Mutating a minibinder against a Rothia DUF6985 protein

The target was a DUF6985 domain-containing protein from Rothia, possibly a single domain of it: MNSAGWQLIRAAIDNLRSPDTDIFAQATPYVYQFYRMYFNMADEYGWEQYLPDIPESQVWTFVYPIWDRCTVAWDNNNVLIVVEAETEWDVEHGMMMVLQNGTKLVKVGMAVESYTNPDGSIFLREE

The starting minibinder was: FRIYKVVEDGDEYIIYIVLRVGDDAKDEPEDEDNLIVFRVPVPKKEYNALSEEEKKKIKDIFR

The predicted pose of the binder on its target:
């Protein structure tokens, strides 16, 4: 990777820091879908005391981004910024949010998954 | 911004770029909540092929 590639990485990081890029606003509906998937399973099996029925606006109180462990990756000619987070609903696998070029959310999922979904979705529902 | 370390991991180097919230501070606090760290995996062959001039350019991008 030459200096042009490194300049793209710098630009992606600058974009991530920009007030015009609101990673939390972009991610909120998908993070909530992720939580709701676990909530619905917990409700079915009677685990509600561990996963309360909360509104979308409160989902971030269950999420703890790990800012000292971001990863830079590539998808073709695009830079991916991967932000991992701990969640209260999946302490074993955690969560990742993947931003293309530091601006566009392309993935919300378990931290061990691929950085993109094969169907182009942001959050891939189980089954 | 700065590149603060390079770590070996298998066939890759992991280049660590650190950014402080409030990027104009001269003295860094020890509070991890004020740091954002980006890990950049690079194949060793690609990194080792860089000239010292190219490595300097890369450092200048992140200063």
């Amino acid at each position: 990777m030459n200096s042009a590639g490194w300049q793209l990485i710098r630009a992606a990081i600058d974009n991530l820091r920009s007030p015009d890029t609101d990673i939390f606003a972009q991610a909120t509906p998908y993070v909530y879908q992720f939580y709701r998937m676990y909530f619905n399973m917990a409700d079915e099996y009677g685990w509600e005391q561990y996963l309360p029925d909360i509104p979308e606006s409160q989902v971030w109180t269950f999420v703890y981004p790990i800012w000292d462990r971001c990863t830079v990756a590539w998808d073709n000619n695009n830079v991916l910024i991967v932000v991992e987070a701990e969640t209260e609903w999946d302490v074993e696998h955690g969560m990742m949010m993947v931003l293309q070029n530091g601006t566009k959310l392309v993935k919300v999922g378990m931290a061990v998954e691929s950085y993109t979904n094969p169907d182009g979705s942001i959050f891939l529902r189980e089954e | 911004f700065r590149i603060y370390k390079v770590v070996e991991d298998g066939d890759e180097y992991i280049i660590y770029i650190v950014l402080r919230v409030g990027d104009d501070a001269k003295d860094e606090p020890e509070d991890e909540d004020n740091l954002i760290v980006f890990r950049v995996p690079v194949p060793k062959k690609e990194y080792n092929a860089l000239s010292e001039e190219e490595k300097k350019k890369i450092k200048d991008i992140f200063r």

Every structure and outcome here is computational, with a prediction rather than an assay deciding each verdict.

The first candidate carried V37R and V40E, both in the binder's third strand. Val37 made backbone hydrogen bonds with the target's Trp67 and Cys70 and rested against Asp68, while Val40 touched the target's Trp6 and Val72. The mutations were predicted to make binding far worse, so the starting design remained the template, the best design so far. No reliable bound structure emerged. Burying a charged glutamate between hydrophobic side chains is a plausible cause, though either mutation could have contributed.

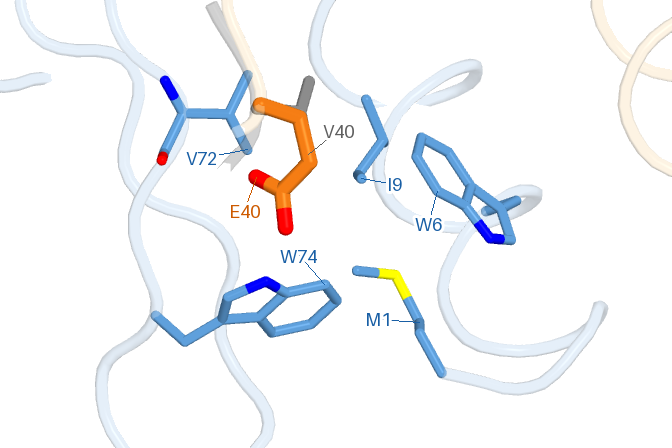
V40E near the target's Trp6, Ile9 and Val72, with the old side chain in gray, the new one in orange and target residues in blue. Throughout, dashed lines are the polar contacts of just the one model drawn; the discussion ignores those that don't recur across predictions.

Next came F1M and I15V. The binder's N-terminal Phe1 lay against the target's Arg10 and Ile13, and Ile15, in the second strand, touched the target's Trp6. Predicted affinity was higher, and this candidate became the template. Both new residues kept the old partners. The binder's Ile17 now reached the target's Ile13, and its Leu50 and Glu54 met the target's N-terminal end, although its Arg39 lost a salt bridge to Glu84. A flexible methionine and a smaller valine may have let the binder settle closer against the target's helix.

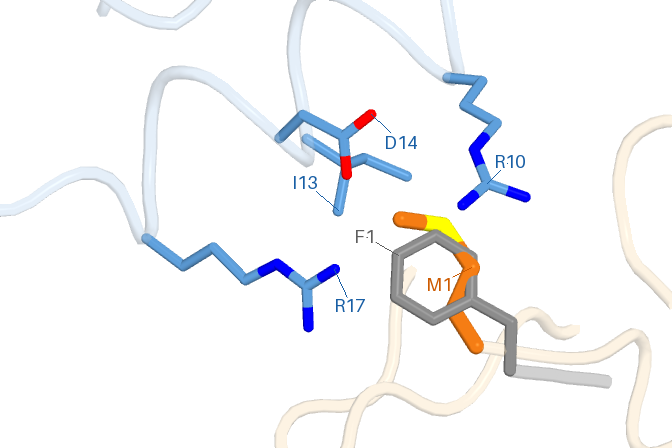
F1M beside the target's Arg10, Ile13, Asp14 and Arg17.

L35P and I36M altered the third strand, where Leu35 grazed the target's Trp67 and Ile36 leaned on it. In the prediction, the variant performed on par with the template and was not kept. Pro35 brushed the target's Trp67 and Asp68, while Met36 held Trp67 and also reached Arg17. Proline often disrupts strands, but position 35 probably lay far enough from the backbone pairing to tolerate it.

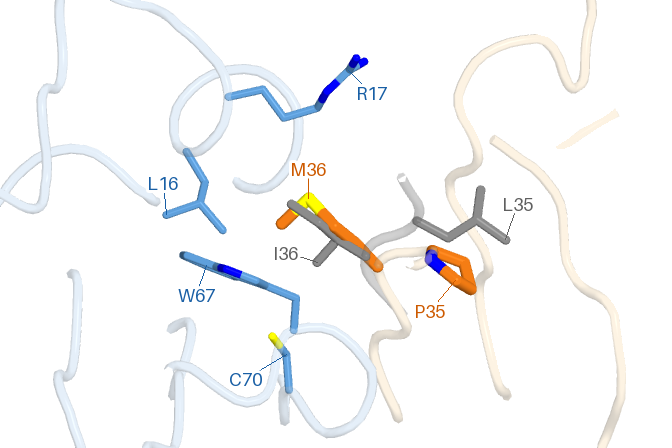
I36M and L35P with the target's Leu16, Arg17, Trp67 and Cys70.

Another candidate combined M1R and V40W. The binder's Met1 touched the target's Arg10 and Ile13, and Val40 sat against Trp6 and Val72. In silico, affinity declined sharply, and the template stayed. Arg1 found no lasting partner. Trp40 kept the valine's contacts and added the target's Met1 and Ile9, but the binder's Val42 and Glu46 lost their hold. The large ring may have pushed its neighbours away, and arginine may have been repelled by the target's Arg10.

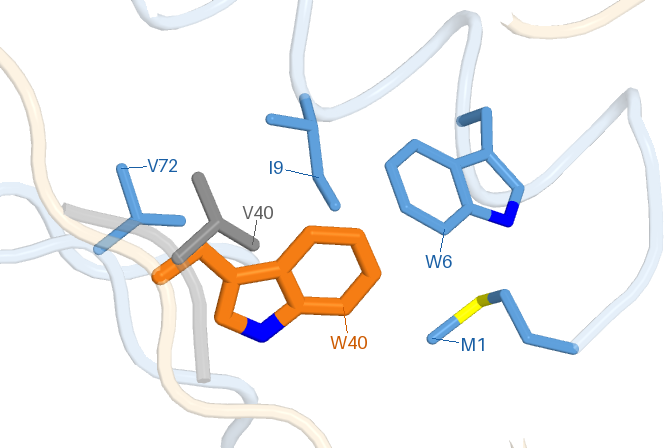
V40W among the target's Met1, Trp6, Ile9 and Val72.

L50F and F62E followed. Leu50, in a binder loop, touched the target's Asn2, and Phe62, in the binder's second helix, lay against the target's Trp6 and Arg10. Versus the template, this was predicted to be a much weaker binder, and it was dropped. Phe50 reached Trp6, but Glu62 made no stable contact, and the binder's Glu54 and Lys57 let go of the target's Ser3. Replacing an aromatic ring with a charge beside Trp6 looks like the larger cost, though it was not tested alone.

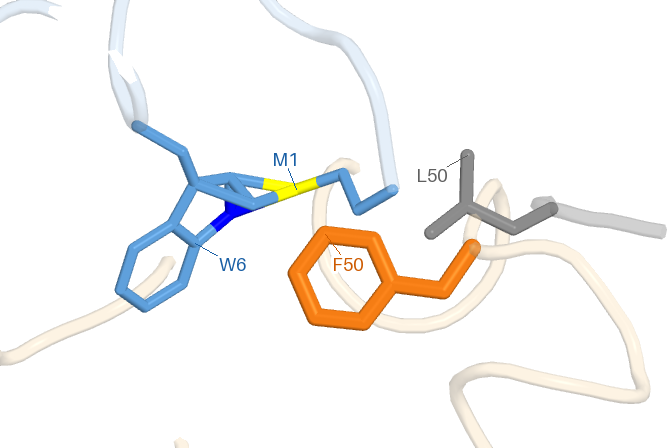
L50F near the target's Met1 and Trp6, with the old binder laid onto the new pose.

K5P and I14L changed residues in the binder's first and second strands that had no consistent contact with the target. They were predicted to make little difference to binding, and the template was retained. The new residues also stayed clear of the target. Elsewhere, gains such as the binder's Val40 and Phe62 reaching Ile9 may have offset losses at the target's Val72, Asn2 and Ser3.

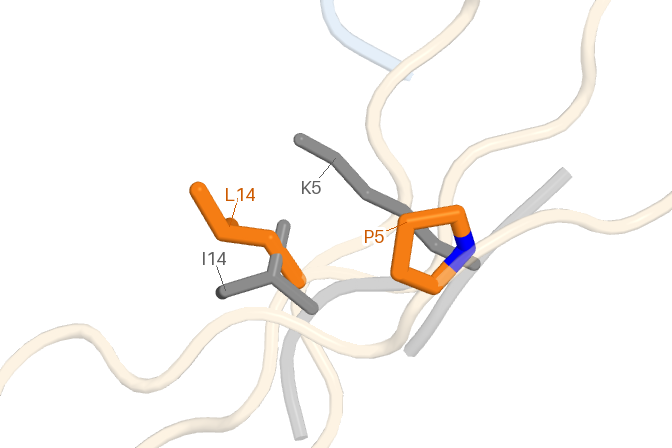
K5P and I14L, with no target residue close enough to draw.

The next candidate shortened two leucines with L19V and L35V. Leu19, in the second strand, rested on the target's Arg17, and Leu35 only skimmed Trp67. Computed affinity was similar to the template's, so neither mutation was carried forward. Both valines reproduced the old contacts, suggesting that a smaller hydrophobic side chain was enough at these positions.

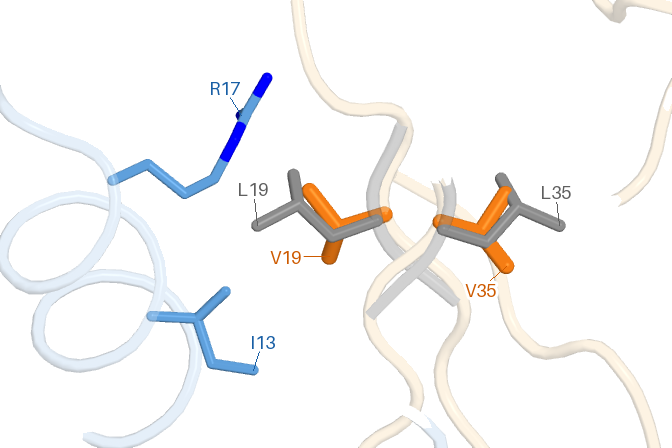
L19V and L35V with the target's Ile13 and Arg17.

F38E came paired with E46I. Phe38, in the third strand, nestled among the target's Ile13, Leu16, Cys70, Val72 and Ile81. Glu46, in the binder's first helix, hydrogen bonded to the backbone of the target's Met1. The modelled variant performed far worse than the template and was discarded. Its position on the target could not be predicted with confidence. Glutamate would have to shed water to enter that hydrophobic pocket, with no positive partner among those residues, and isoleucine could not supply Glu46's hydrogen bond.

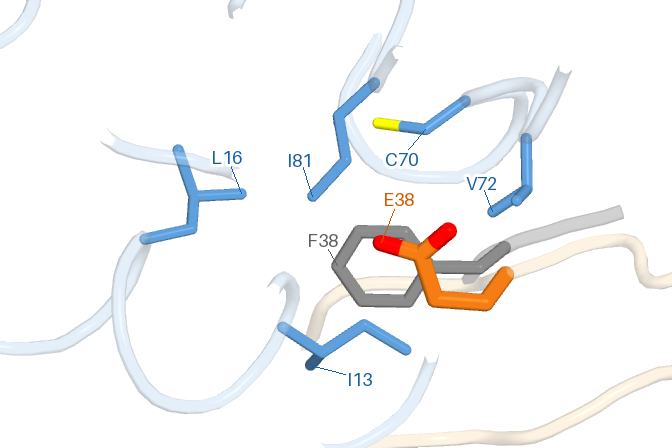
F38E among the target's Ile13, Leu16, Cys70, Val72 and Ile81, with the variant laid onto the earlier design's pose.

R20F was then tried with L35V. Arg20, in the second strand, had only a glancing contact with the target's Arg17, as Leu35 did with Trp67. In silico, affinity improved, and this candidate became the template. Phe20 had no regular target contact, and Val35 still grazed Trp67. The binder's Phe62 gained the target's Ile9 and its Arg63 gained a backbone hydrogen bond to Arg10, while Leu50 and Glu54 lost their contacts. Since L35V had changed little alongside L19V, R20F is the likelier cause, perhaps by removing a positive charge near Arg17. The local contacts do not settle it.

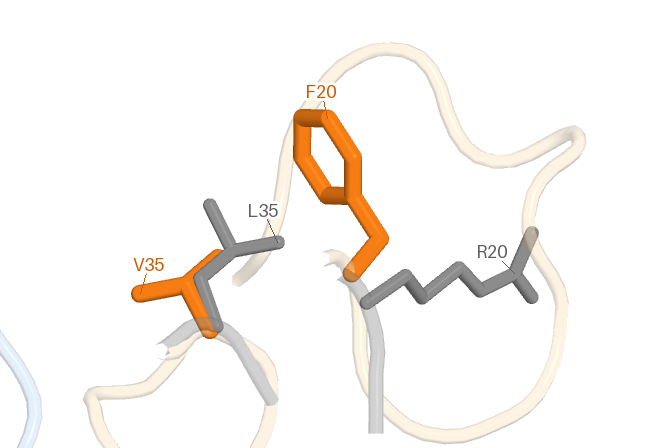
L35V and R20F, with no target residue near enough to be shown.

E12D and V21L made conservative swaps in the binder's second strand and the loop after it, where neither original residue engaged the target. The variant was predicted to be about as good a binder as the template, which stayed in place. Asp12 and Leu21 were also out of contact, and preserving charge and hydrophobicity probably left little to change.

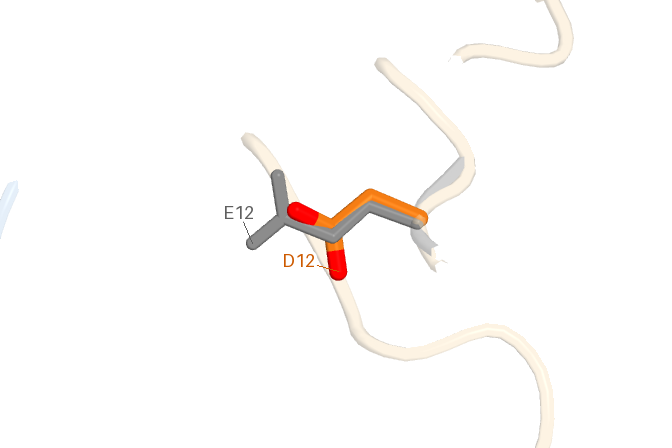
E12D, with no target residue within drawing range.

M1L and I17V addressed two binder residues that touched the target's Ile13, with Met1 also lying against Arg10. The pair was predicted to make binding far worse and was not adopted. Leu1 kept both partners, but Val17 only brushed the target's Ile13 and Trp6. The binder's Phe62 lost Ile9 and Arg63 lost its hydrogen bond, while the Leu50 and Glu54 contacts returned. Valine may have been too short to pack well, or branched leucine may have fitted less comfortably than methionine.

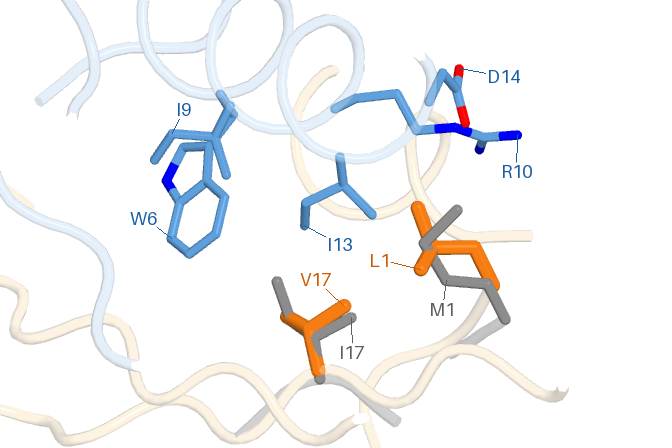
M1L and I17V beside the target's Trp6, Ile9, Arg10, Ile13 and Asp14.

D24E and E32S fell in the long loop between the binder's second and third strands, where Asp24 and Glu32 had no lasting target contacts. Predicted affinity was about level with the template's, and the candidate was set aside. Neither replacement reached the target, which probably explains why losing a negative charge mattered so little.

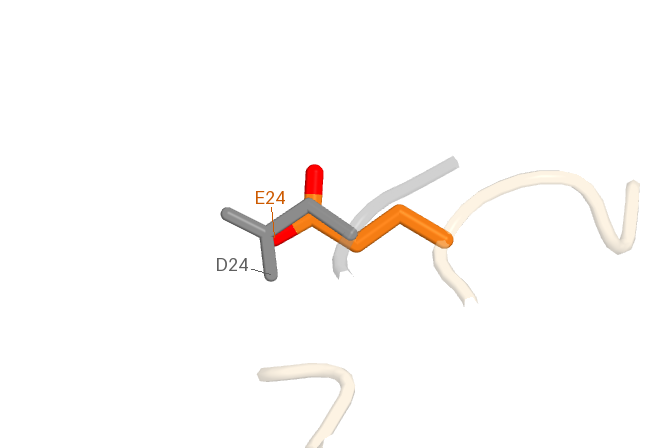
D24E, with no target residue close enough to appear.

A25E and E28N changed the same loop, again at residues that did not engage the target. The modelled variant performed on par with the template, which was kept. Glu25 and Asn28 found no partners, so moving a negative charge along this loop apparently had little bearing on the interface.

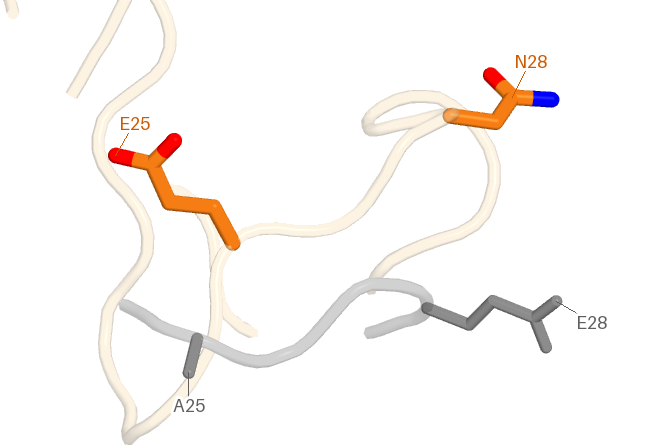
A25E and E28N with the old binder laid onto the new pose and no target residue near enough to draw.

M1E was combined with E46D. The binder's Met1 covered the target's Arg10 and Ile13, and Glu46 hydrogen bonded to the backbone of the target's own Met1. In silico, affinity fell steeply, and the template stood. Glu1 kept Ile13 and formed a salt bridge with Arg10, but sat near the target's negatively charged Asp14. The shorter Asp46 hardly reached its partner, and the binder's Arg39 lost contact with Arg69 and Thr71. Repulsion and lost hydrogen bonds plausibly outweighed the salt bridge.

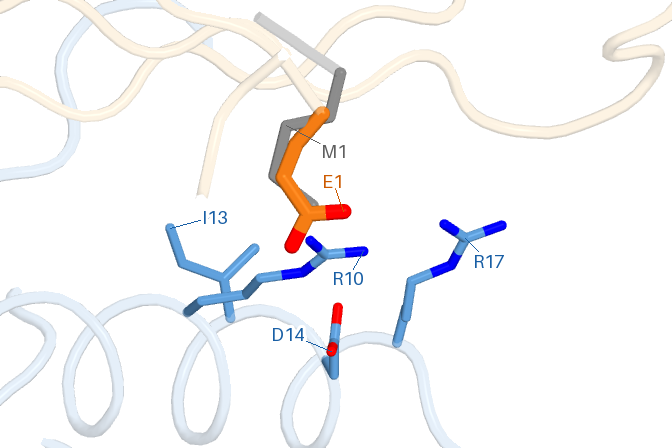
M1E with the target's Arg10, Ile13, Asp14 and Arg17.

F38W and R63D came next. Phe38 occupied the pocket formed by the target's Ile13, Leu16, Cys70, Val72 and Ile81, and the binder's C-terminal Arg63 made a backbone hydrogen bond to Arg10. The variant was predicted to bind about as well as the template and did not replace it. Trp38 kept every pocket partner except Leu16, Asp63 lost touch with the target, and the binder's Ile17 came off Ile13. The pocket seemed to accept a larger aromatic ring, and the terminal hydrogen bond appeared dispensable.

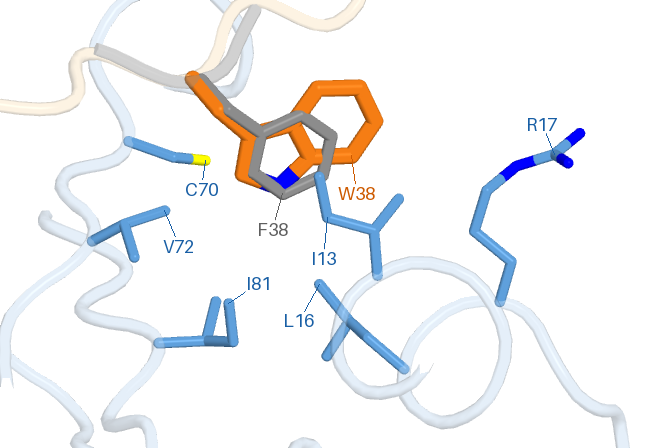
F38W among the target's Ile13, Leu16, Arg17, Cys70, Val72 and Ile81.

V40A and I61E changed two binder residues bordering the target's Trp6. Val40 also touched Val72, while Ile61, in the second helix, touched Gln7 and Arg10 and made a backbone hydrogen bond to the latter. The mutations were predicted to weaken binding and were left behind. Ala40 retained only Val72, and Glu61 only Gln7 and the hydrogen bond. Both had lost Trp6, so reduced hydrophobic cover of that ring is the likely explanation.

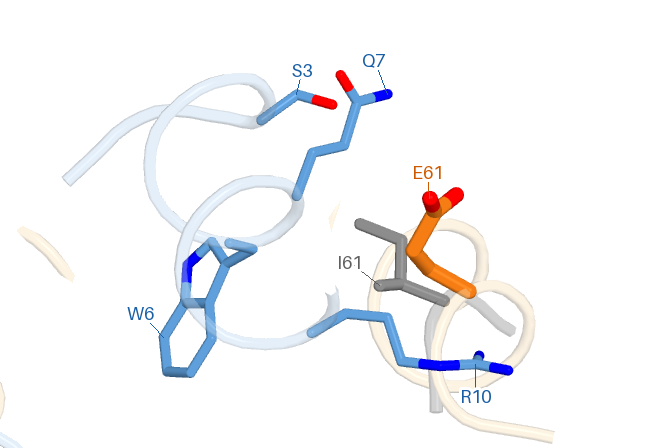
I61E near the target's Ser3, Trp6, Gln7 and Arg10.

Another candidate paired L19N with I61V. Leu19 leaned on the target's Arg17, and Ile61 lay across Trp6, Gln7 and Arg10. Computed affinity was lower, leaving the template unchanged. Asn19 kept Arg17 and added a hydrogen bond to it, and Val61 kept all of isoleucine's partners. Elsewhere, the binder's Phe62 lost Ile9 and Arg63 lost Arg10, while Leu50 and Glu54 regained their contacts. The local contacts offer no clear explanation, though both mutations reduced hydrophobic surface.

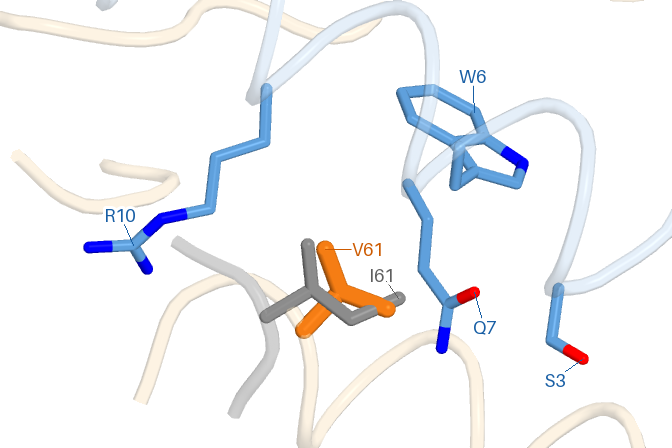
I61V beside the target's Ser3, Trp6, Gln7 and Arg10.

M1F and V15I restored two starting residues. The binder's Met1 touched the target's Arg10 and Ile13, and Val15 touched Trp6. In the prediction, the variant performed far worse than the template and was not kept. Phe1 and Ile15 had the same partners, but the binder's Ile17 lost Ile13 and Arg63 lost its hydrogen bond. This mirrored the earlier gain and suggests that extra bulk at one or both positions held the binder away from the helix.

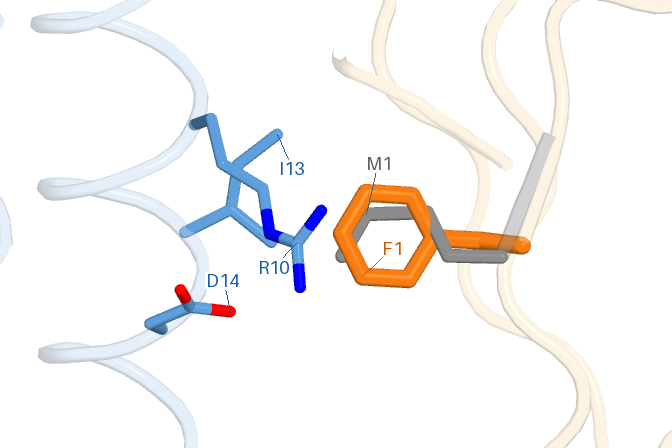
M1F with the target's Arg10, Ile13 and Asp14.

V37R was tried again, now with V42I. Val37 paired through its backbone with the target's Trp67 and Cys70 and touched Asp68, while Val42, farther along the strand, touched Trp6. In silico, affinity declined, and the template held. Both replacements kept those contacts, and the binder's Arg63 lost its hydrogen bond despite gains elsewhere. The contacts leave the decline unexplained. Since Arg37 preserved the strand pairing here, V40E looks the likelier reason that the first candidate had no reliable bound structure.

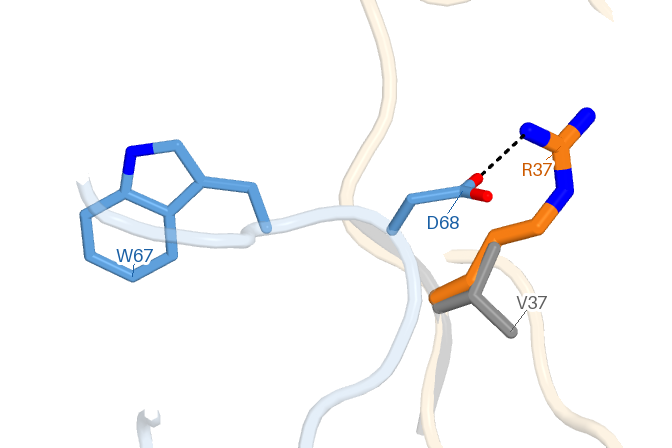
V37R next to the target's Trp67 and Asp68.

The best design overall carried F1M, I15V, R20F and L35V. It was predicted to bind far better than the starting design, with a confidently modelled interface.

Its sequence was: MRIYKVVEDGDEYIVYIVLFVGDDAKDEPEDEDNVIVFRVPVPKKEYNALSEEEKKKIKDIFR

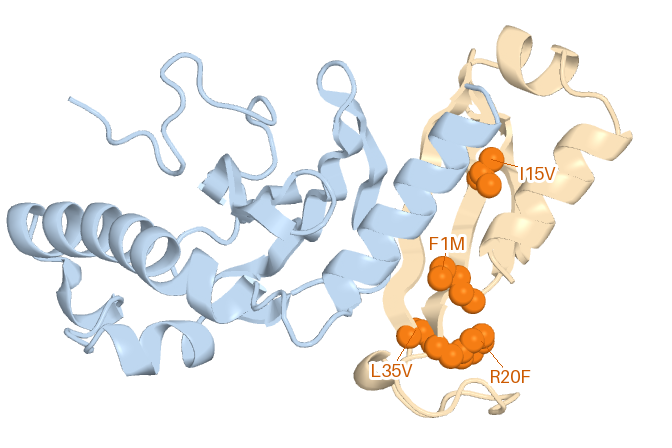
The whole final complex, with the target in pale blue, the binder in pale orange and side chains that differ from the start as orange spheres.

The predictions favor a binder whose third strand pairs with the target's backbone at Trp67, Cys70 and Val72 through positions 37 and 39, with an aromatic residue at 38 filling the neighbouring pocket. They favor hydrophobic cover for the target's Trp6 from Val15, Val40, Val42, Ile58, Ile61 and Phe62. Around the target's Ile13, the preferred binder residues were Met1 and Ile17, and Glu46 had the reach to hydrogen bond with the target's N-terminal backbone. Small or medium hydrophobic residues suited 19 and 35, and phenylalanine may be preferable to arginine at 20.

The predictions argue against charges at binder positions 1, 38, 40, 61 and 62, and against making 40 much larger or smaller, although each of these lessons came from paired mutations. The tested changes in the long loop made little difference. Overall, the predictions favor closely fitted hydrophobic side chains around a paired strand, and an added salt bridge or hydrogen bond was no guarantee of improvement.